Fitting a helical minibinder to spore-associated protein A

How can a small helical protein cover a surface that mixes aromatic rings and aliphatic side chains with exposed backbone and charged loops? Burying the greasy parts helps, but polar groups stripped of water need new partners. That was the problem posed by this site on spore-associated protein A, from an unclassified Nonomuraea.

The target sequence was: MSAKTIVAAYLLVAGTLATAAPAQAATETPQSVCGSGFRVVKDGVRTIKDRQGVELGKVFLLYNRRTGYNCVVTFRTLFDTGHAKTRMSATLTVQTTTPPLTSSKTTSGVYSRHTKPVKLFARGLCVKYSGTIQSVTPAWAGKGGRDKWGNCGR

The starting binder, 86 residues in three helices, was: SQQELARRFKQLLELVLILLQHFEKNPKIFQILEKFAEKNMKSYKKFQETSDEEEQKQILEKILKEFEKMMEEVEKEEEEQRRRNQ

Co-folded model of the target and the binder:
């Protein structure tokens, strides 16, 4: 398939969606992806930017008071139409009280809108979180998150 | 409207991403596309930093002209590669 044919096909599809889609898709949220009972915490949102400073998306930290679990999910805000996919990740790290003193979990994959959620039990424990999003070029990726312990409970 | 200009700019960014993915195993065409993709992202950053709609329109119009020139380079390379493979 030639480059010119790809451009023409894209413009036809993109033009149709722009004119015809007033109320099409249910929008997933960090709360819906993490599941019932999860809420975004204070200082639980960080922007992911490429090296030009363009926002690619956001990474979210959520907590479920009932279960004591934290959840991390990464959402794109650029290319969020479903027509393109790039590699994205989400990482949750929990400070533990016994050696090795940390527990960490990462999910990574090629997605159009958001990562799968990462969940770890964290009641009363400090956490760090981060996410990555590959940009328009394969060599470019953005990272965001909090590399300091926080949300340590009461 | 500024919303319409932003939508069109985002479509251009997405189109270039699709082209990069299609030509990932064609080093010469990929390099042409990658060079434009970097310009496109820089241009989009400037677009976001301005609040004036007319200036945003001019930024978009300029990058669309550069896109057309980039496409001419790609098409010439596609033709050259087709001739070499005959």
């Amino acid at each position: 398939m030639s480059a010119k044919t790809i451009v023409a096909a894209y413009l036809l599809v993109a033009g149709t969606l722009a004119t015809a889609a007033p109320a099409q898709a249910a929008t997933e949220t960090p709360q819906s992806v993490c599941g019932s009972g999860f809420r975004v915490v204070k200082d639980g949102v960080r922007t992911i930017k490429d090296r030009q400073g363009v926002e690619l998306g956001k990474v979210f930290l959520l907590y479920n008071r009932r279960t004591g679990y934290n959840c991390v999910v990464t959402f794109r805000t650029l290319f969020d139409t479903g027509h393109a996919k790039t590699r994205m990740s989400a990482t949750l790290t929990v400070q533990t009280t016994t050696p090795p003193l940390t527990s960490s979990k990462t999910t990574s994959g090629v997605y159009s809108r958001h990562t799968k959620p990462v969940k770890l039990f964290a009641r009363g424990l400090c956490v760090k979180y981060s996410g990555t999003i590959q940009s328009v070029t394969p060599a470019w990726a953005g990272k965001g998150g909090r590399d300091k312990w926080g949300n340590c409970g009461r | 409207s500024q919303q319409e200009l932003a939508r069109r700019f985002k479509q251009l960014l997405e189109l270039v991403l699709i082209l990069l993915q299609h030509f990932e195993k064609n080093p010469k065409i990929f390099q042409i596309l990658e060079k434009f993709a970097e310009k496109n992202m820089k241009s989009y950053k400037k677009f976001q930093e301005t609040s004036d709609e007319e200036e945003q329109k001019q930024i978009l119009e300029k990058i669309l002209k550069e896109f057309e020139k980039m496409m001419e380079e790609v098409e010439k390379e596609e033709e050259e590669q087709r001739r070499r493979n005959q």

None of these binders was made or assayed, so every structure and binding effect here is a prediction. Each step mutated the best binder so far, called the parent sequence.

The first step, p.Ala6Glu in helix 1, was predicted to bind better and became the parent sequence. Neither side chain steadily touched the target. Nearby, binder Leu13, Val16 and Leu17 gained packing against target Trp140, while contacts with target Thr86 and Val136 were lost. Any benefit was presumably indirect.

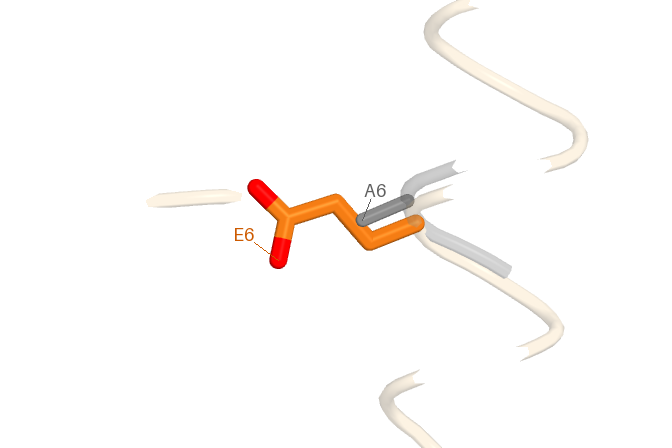
The p.Ala6Glu site, with no target residue near enough to draw; close-ups show old side chains in gray, new ones in orange and target residues in blue. These views use one predicted model apiece and draw its polar contacts as dashes; the discussion ignores those that don't recur across predictions.

With p.Gln11Leu + p.Leu17Ile + p.Phe23Tyr + p.Glu78Val, the binder was far less likely to bind, by the model. Leu11 reached target Ala14 and Tyr23 hydrogen-bonded to the backbone of target Ala3. However, Ile17 lost target Phe79, and Val78, in helix 3, gave up glutamate's hydrogen bond to that same Ala3 backbone. Either loss could have mattered.

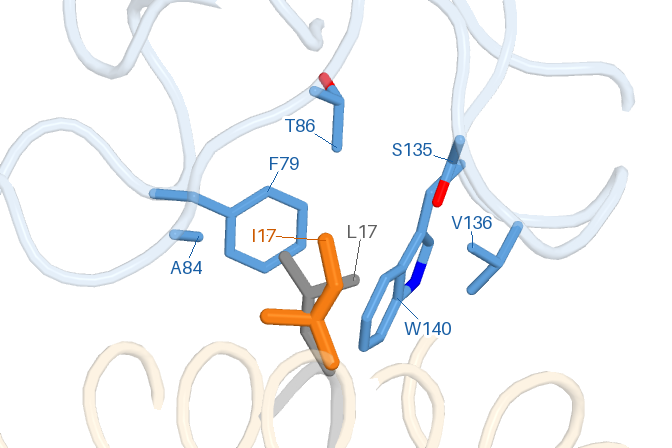
The p.Leu17Ile mutation beside target Phe79, Ala84 and Trp140.

Next, p.Gln11Arg + p.Leu13Ile was predicted to bind far worse. In the parent sequence, Gln11 lay against target Tyr10, and Leu13 against target Leu78, Phe79 and Trp140. The variant had no reliable placement, so its contacts could not explain the result.

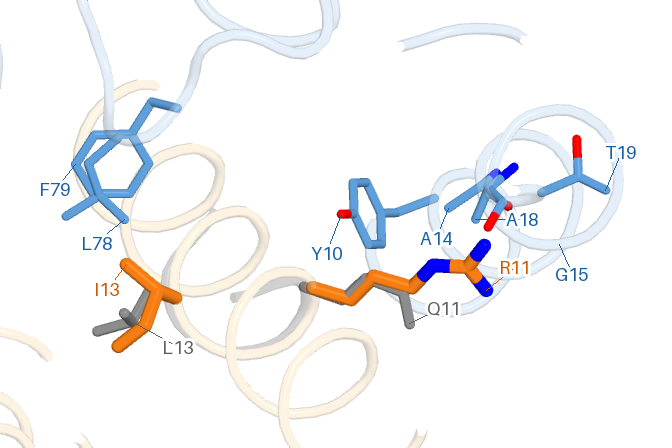
The p.Gln11Arg + p.Leu13Ile variant laid onto the earlier pose, near target Tyr10, Leu78 and Phe79.

The single mutation p.Lys45Leu, in helix 2, made binding less likely, by the model. Lysine had packed against target Val54 while hydrogen-bonding to the backbone of target Gln52. Leucine kept only the packing, suggesting that this position benefited from a polar tip on a greasy stem.

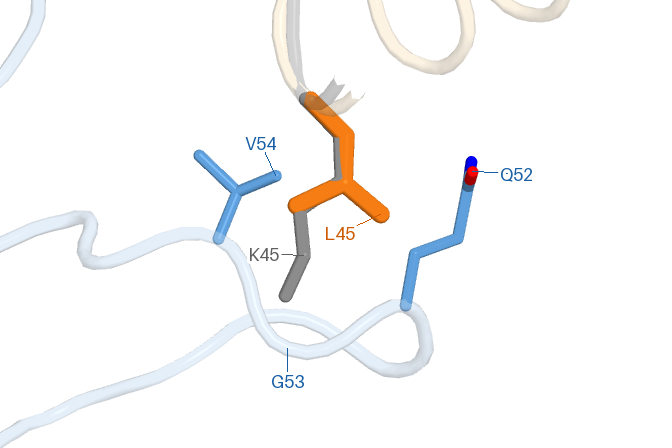
The p.Lys45Leu mutation beside target Gln52, Gly53 and Val54.

For p.Gln11Ile + p.Leu13Met, predicted binding was worse. Ile11 still touched target Tyr10, but the backbone hydrogen bond there disappeared. Flexible Met13 retained target Leu78 and Trp140 and lost Phe79, perhaps fitting that hydrophobic cluster less snugly.

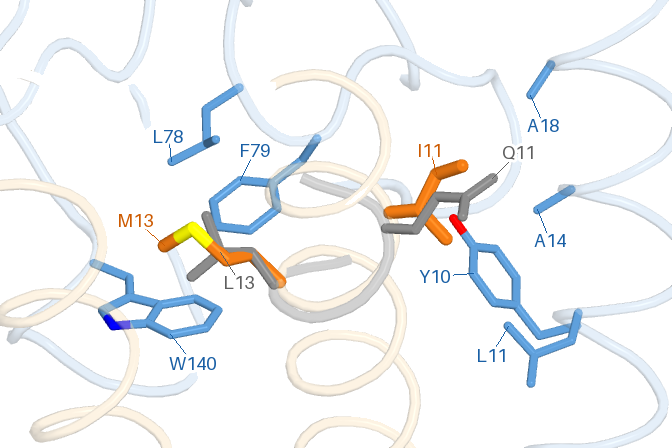
The p.Gln11Ile + p.Leu13Met mutations near target Tyr10, Leu78, Phe79 and Trp140.

The combination p.Leu13Val + p.Glu14Ala + p.Leu17Phe + p.Lys45Arg was predicted to bind far worse. Smaller Val13 no longer reached target Trp140, and Ala14 could not make glutamate's hydrogen bonds to target Tyr10 and Thr81. Phe17 added target Thr86 and Arg45 preserved lysine's hydrogen bond, so the losses at binder positions 13 and 14 seemed the likelier causes.

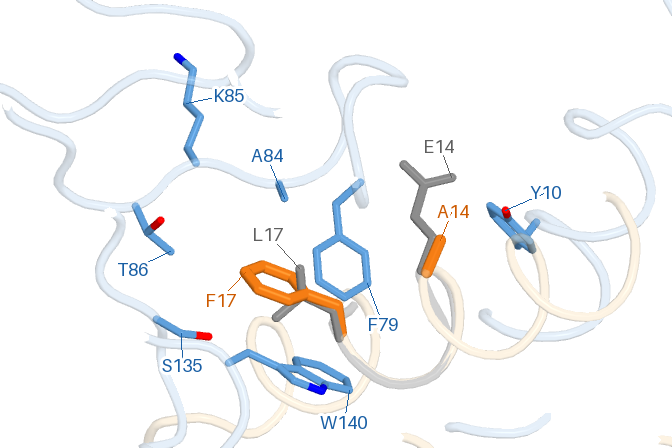
The p.Glu14Ala and p.Leu17Phe mutations among target Tyr10, Phe79, Thr86 and Trp140.

Binding was far less likely, by the model, after p.Glu14Gln + p.Leu20Trp. No dependable pose emerged. Glutamine removed the charge that had accepted hydrogen bonds from target Tyr10 and Thr81, while tryptophan added bulk where leucine had met target Val136. Their effects could not be separated.

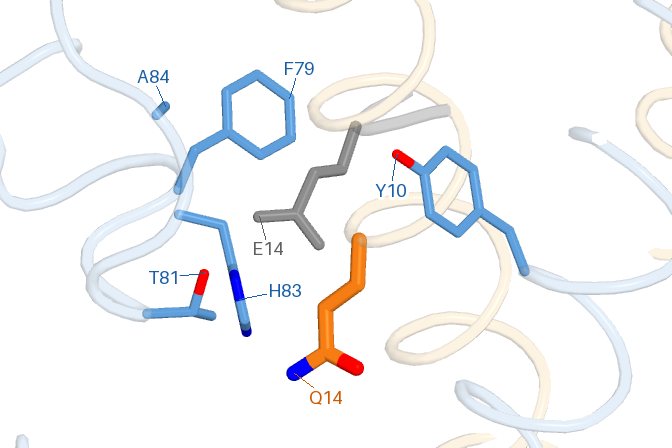
The p.Glu14Gln mutation near target Tyr10, Phe79 and Thr81.

The step p.Glu14Arg + p.Leu19Tyr + p.Phe30Asn + p.Glu34Asp gave far worse predicted binding. The binder adopted a different pose. Arg14 lacked glutamate's hydrogen bonds, and Tyr19 left target Ala3, Ile6 and Val7 for Asp50, Gln52 and Val54. In helix 2, Asn30 lost target Val136 and Asp34 lost target Thr137. The new contacts apparently did not replace the original fit.

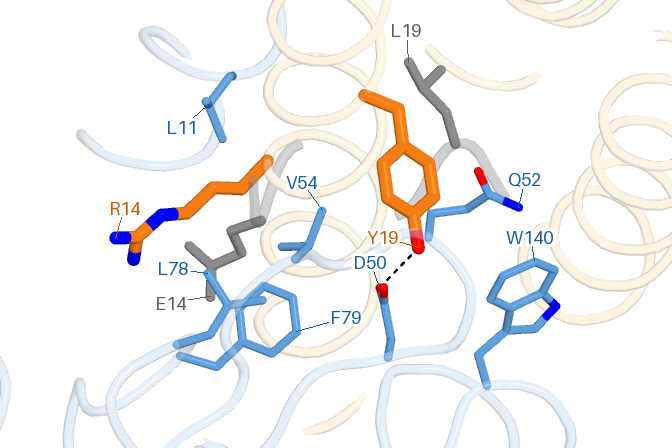
The p.Glu14Arg and p.Leu19Tyr mutations with target Leu11, Asp50, Gln52, Val54 and Phe79.

Predicted binding was essentially unchanged by p.Gln2Asn + p.Gln31Lys + p.Glu49Asp + p.Thr50Val. None of these positions held a lasting target contact before or after, and the parent sequence was retained.

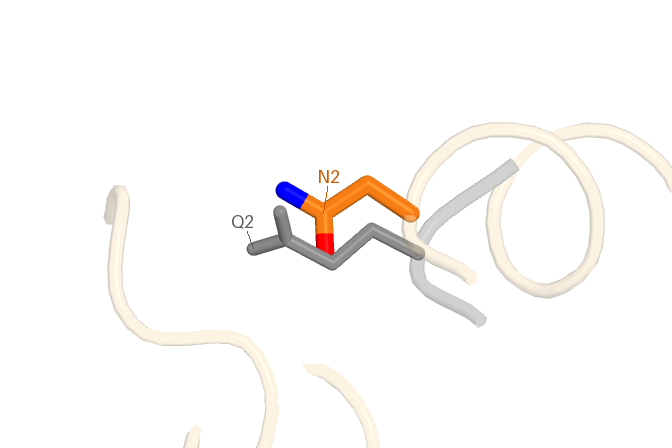
The p.Gln2Asn site, with no target residue near enough to draw.

Then p.Gln3Glu + p.Gln11Arg + p.Glu55Lys + p.Lys65Glu was more likely to bind, by the model, and became the parent sequence. Arg11 kept the backbone hydrogen bond to target Tyr10 and added bonds to the backbone of target Ala14 and Ala21, a natural role for a long hydrogen-bond donor. Binder Arg7 and Arg8 also engaged the adjoining target loop, at Pro22 and Leu17. The other mutations stayed off the interface, making Arg11 a plausible but unproven source of the gain.

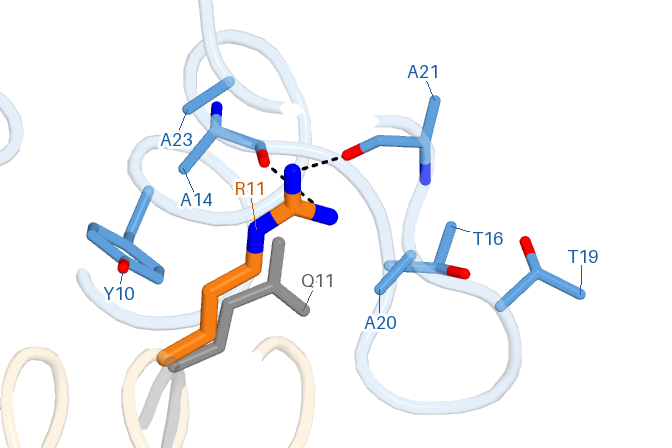
The p.Gln11Arg mutation beside target Tyr10, Ala14 and Ala21.

On its own, p.Leu13Ile was predicted to bind far worse. Isoleucine kept target Leu78 and Phe79 but lost Trp140, and binder Arg7 and Arg8 lost their contacts with target Pro22 and Leu17. Binder Lys10 gained a backbone partner in target Thr77. In these surroundings, moving the side-chain branch closer to the helix seemed to disturb the fit.

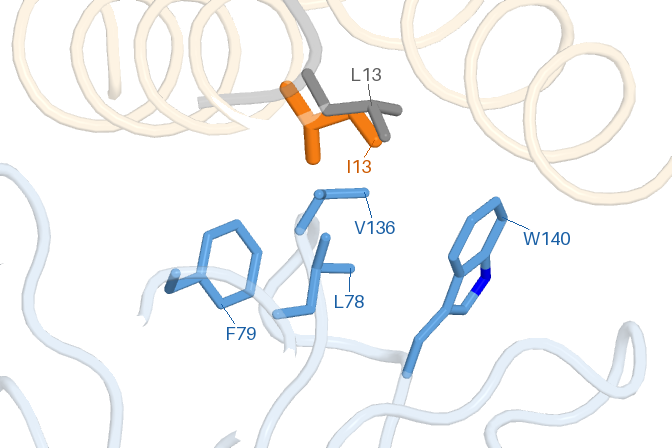
The p.Leu13Ile mutation near target Leu78, Phe79 and Trp140.

The pair p.Leu12Phe + p.Leu64Ser was far less likely to bind, by the model, and could not be placed with confidence. Both leucines, from helices 1 and 3, had touched target Leu17. Enlarging one and making the other small and polar may have spoiled their shared hydrophobic surface.

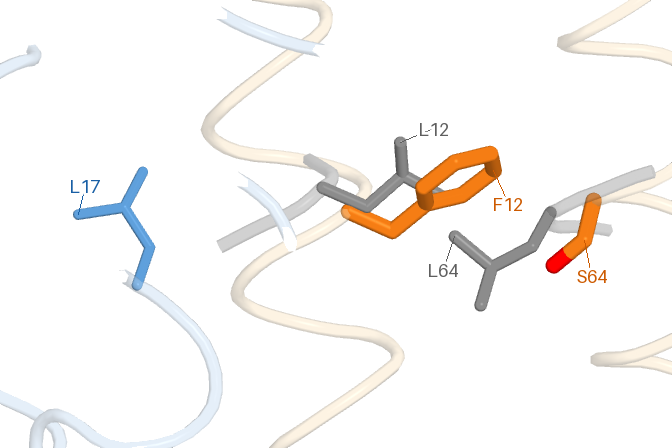
The p.Leu12Phe + p.Leu64Ser mutations around target Leu17.

After p.Glu4Gln + p.His22Leu + p.Leu64Tyr + p.Glu78Phe, the binder was predicted to bind worse. Its pose shifted. Gln4 lost a marginal contact, Leu22 lost histidine's hydrogen bond to the backbone of target Met1, and Tyr64 left target Leu17. Phe78 traded a hydrogen bond with target Ala3 for packing on target Ile6. The target's exposed N-terminal backbone seemed to favor polar partners.

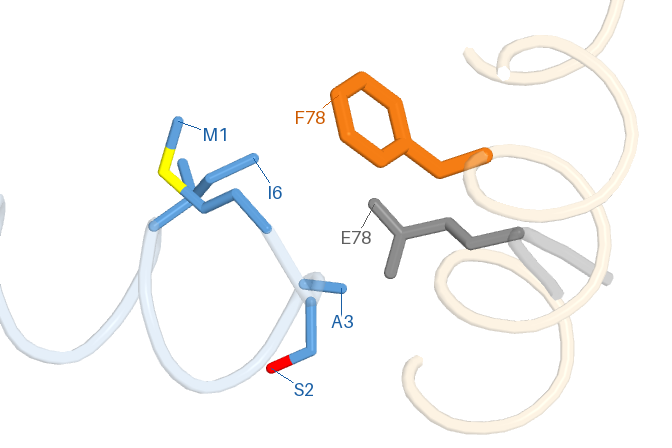
The p.Glu78Phe mutation near target Met1, Ser2, Ala3 and Ile6.

Predicted binding was far worse for p.Leu13Pro + p.Leu20Glu, with no trustworthy pose. Proline probably disrupted helix 1 where it met target Leu78, Phe79 and Trp140. Glutamate also put a charge where leucine had grazed target Val136, Thr137 and Trp140.

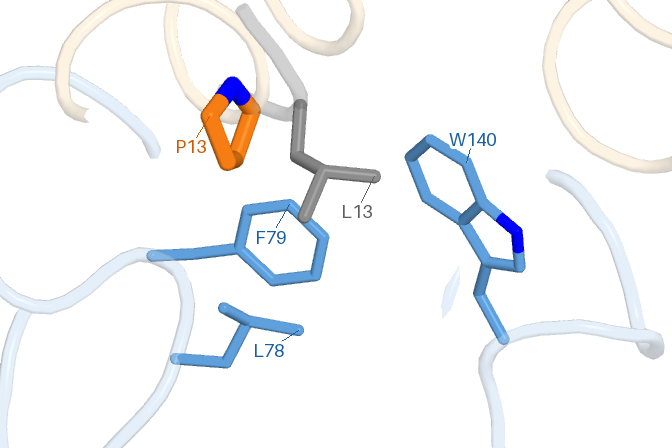
The p.Leu13Pro mutation laid onto the earlier pose, beside target Leu78, Phe79 and Trp140.

The step p.Arg7Asp + p.Leu19Glu + p.Phe30Ala + p.Ala37Arg left the binder far less likely to bind, by the model. Its placement was unresolved, and each mutation was suspect. Asp7 removed a donor to the backbone of target Ala20, and Glu19 brought charge to target Ala3, Ile6 and Val7. Ala30 removed the ring against target Val136, while Arg37 may have crowded target Trp140.

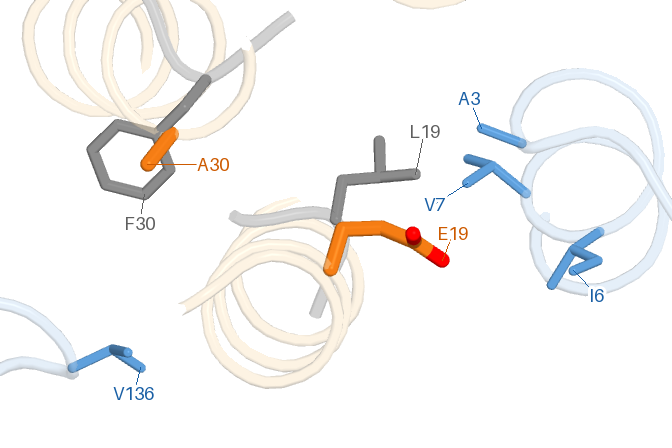
The p.Leu19Glu and p.Phe30Ala mutations near target Ala3, Ile6, Val7 and Val136.

Alone, p.Thr50Val was predicted to bind far worse, although it had been part of a neutral combination in an earlier parent sequence. This binder loop position had no steady target contact either way. Binder Arg8 lost a hydrogen bond to target Ala18, but the contacts did not explain so large a drop.

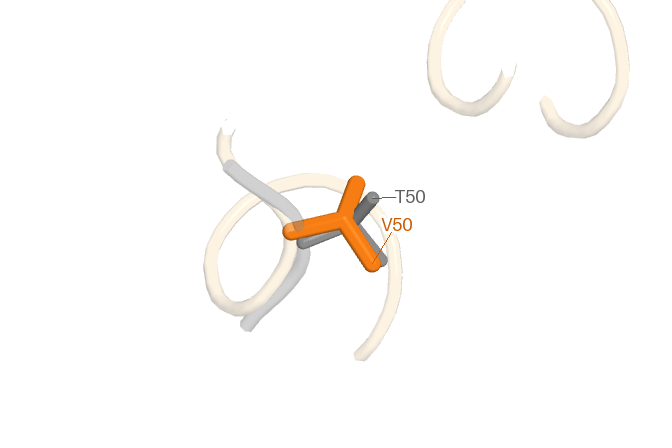
The p.Thr50Val site, with no target residue near enough to draw.

With p.Leu13Ile + p.Asn40Ile, the binder was predicted to bind better, and both mutations were kept. Asn40, in helix 2, had made no steady contact, whereas Ile40 packed against target Trp140. This time Ile13 held target Leu78, Phe79 and Trp140 together, and binder Lys10 gained a salt bridge to target Asp80 and a hydrogen bond to target Thr77. Since p.Leu13Ile alone had fared poorly in the same parent sequence, Ile40 made the difference, perhaps by completing a hydrophobic wall around the indole ring. It was never tried with Leu13.

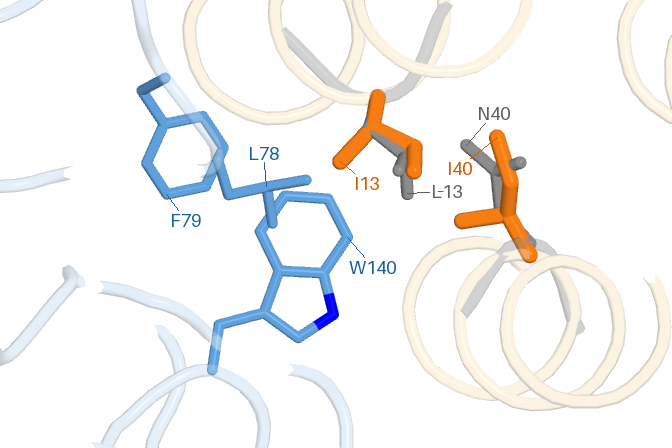
The p.Leu13Ile + p.Asn40Ile mutations beside target Leu78, Phe79 and Trp140.

That design was the best overall, predicted to bind far better than the start, with a confidently modelled interface. It carried p.Gln3Glu + p.Ala6Glu + p.Gln11Arg + p.Leu13Ile + p.Asn40Ile + p.Glu55Lys + p.Lys65Glu.

Its sequence was: SQEELERRFKRLIELVLILLQHFEKNPKIFQILEKFAEKIMKSYKKFQETSDEEKQKQILEKILEEFEKMMEEVEKEEEEQRRRNQ

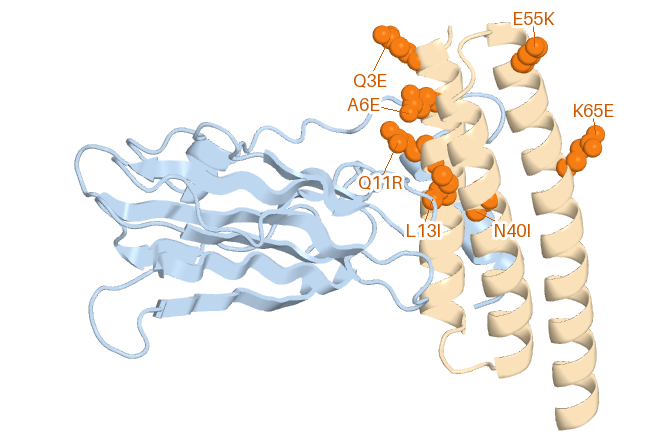
The final complex, with the target in pale blue, the binder in pale orange and side chains that differ from the start as orange spheres.

What did this target want? The predictions favored hydrophobic cover for target Leu78, Phe79 and Trp140, supplied by binder positions 13, 16, 17, 40 and 41, with a small Ala37 alongside. Binder position 13 suited leucine, or isoleucine when Ile40 accompanied it. Binder Leu19 covered the target's N-terminal helix, Leu12 and Leu64 met target Leu17, and Phe30 met target Val136.

Around that core, the predictions favored polar partners: binder Glu14 for target Tyr10 and Thr81, and binder Lys10 and Arg11 for target Asp80. Binder Arg8, Arg11, His22, Lys45 and Glu78 bonded to exposed target backbone. They disfavored replacing such partners with purely greasy side chains, putting charges against hydrophobic patches, and placing proline within helix 1, although most of that evidence came from combined mutations. Even positions away from the interface could not be assumed free to change.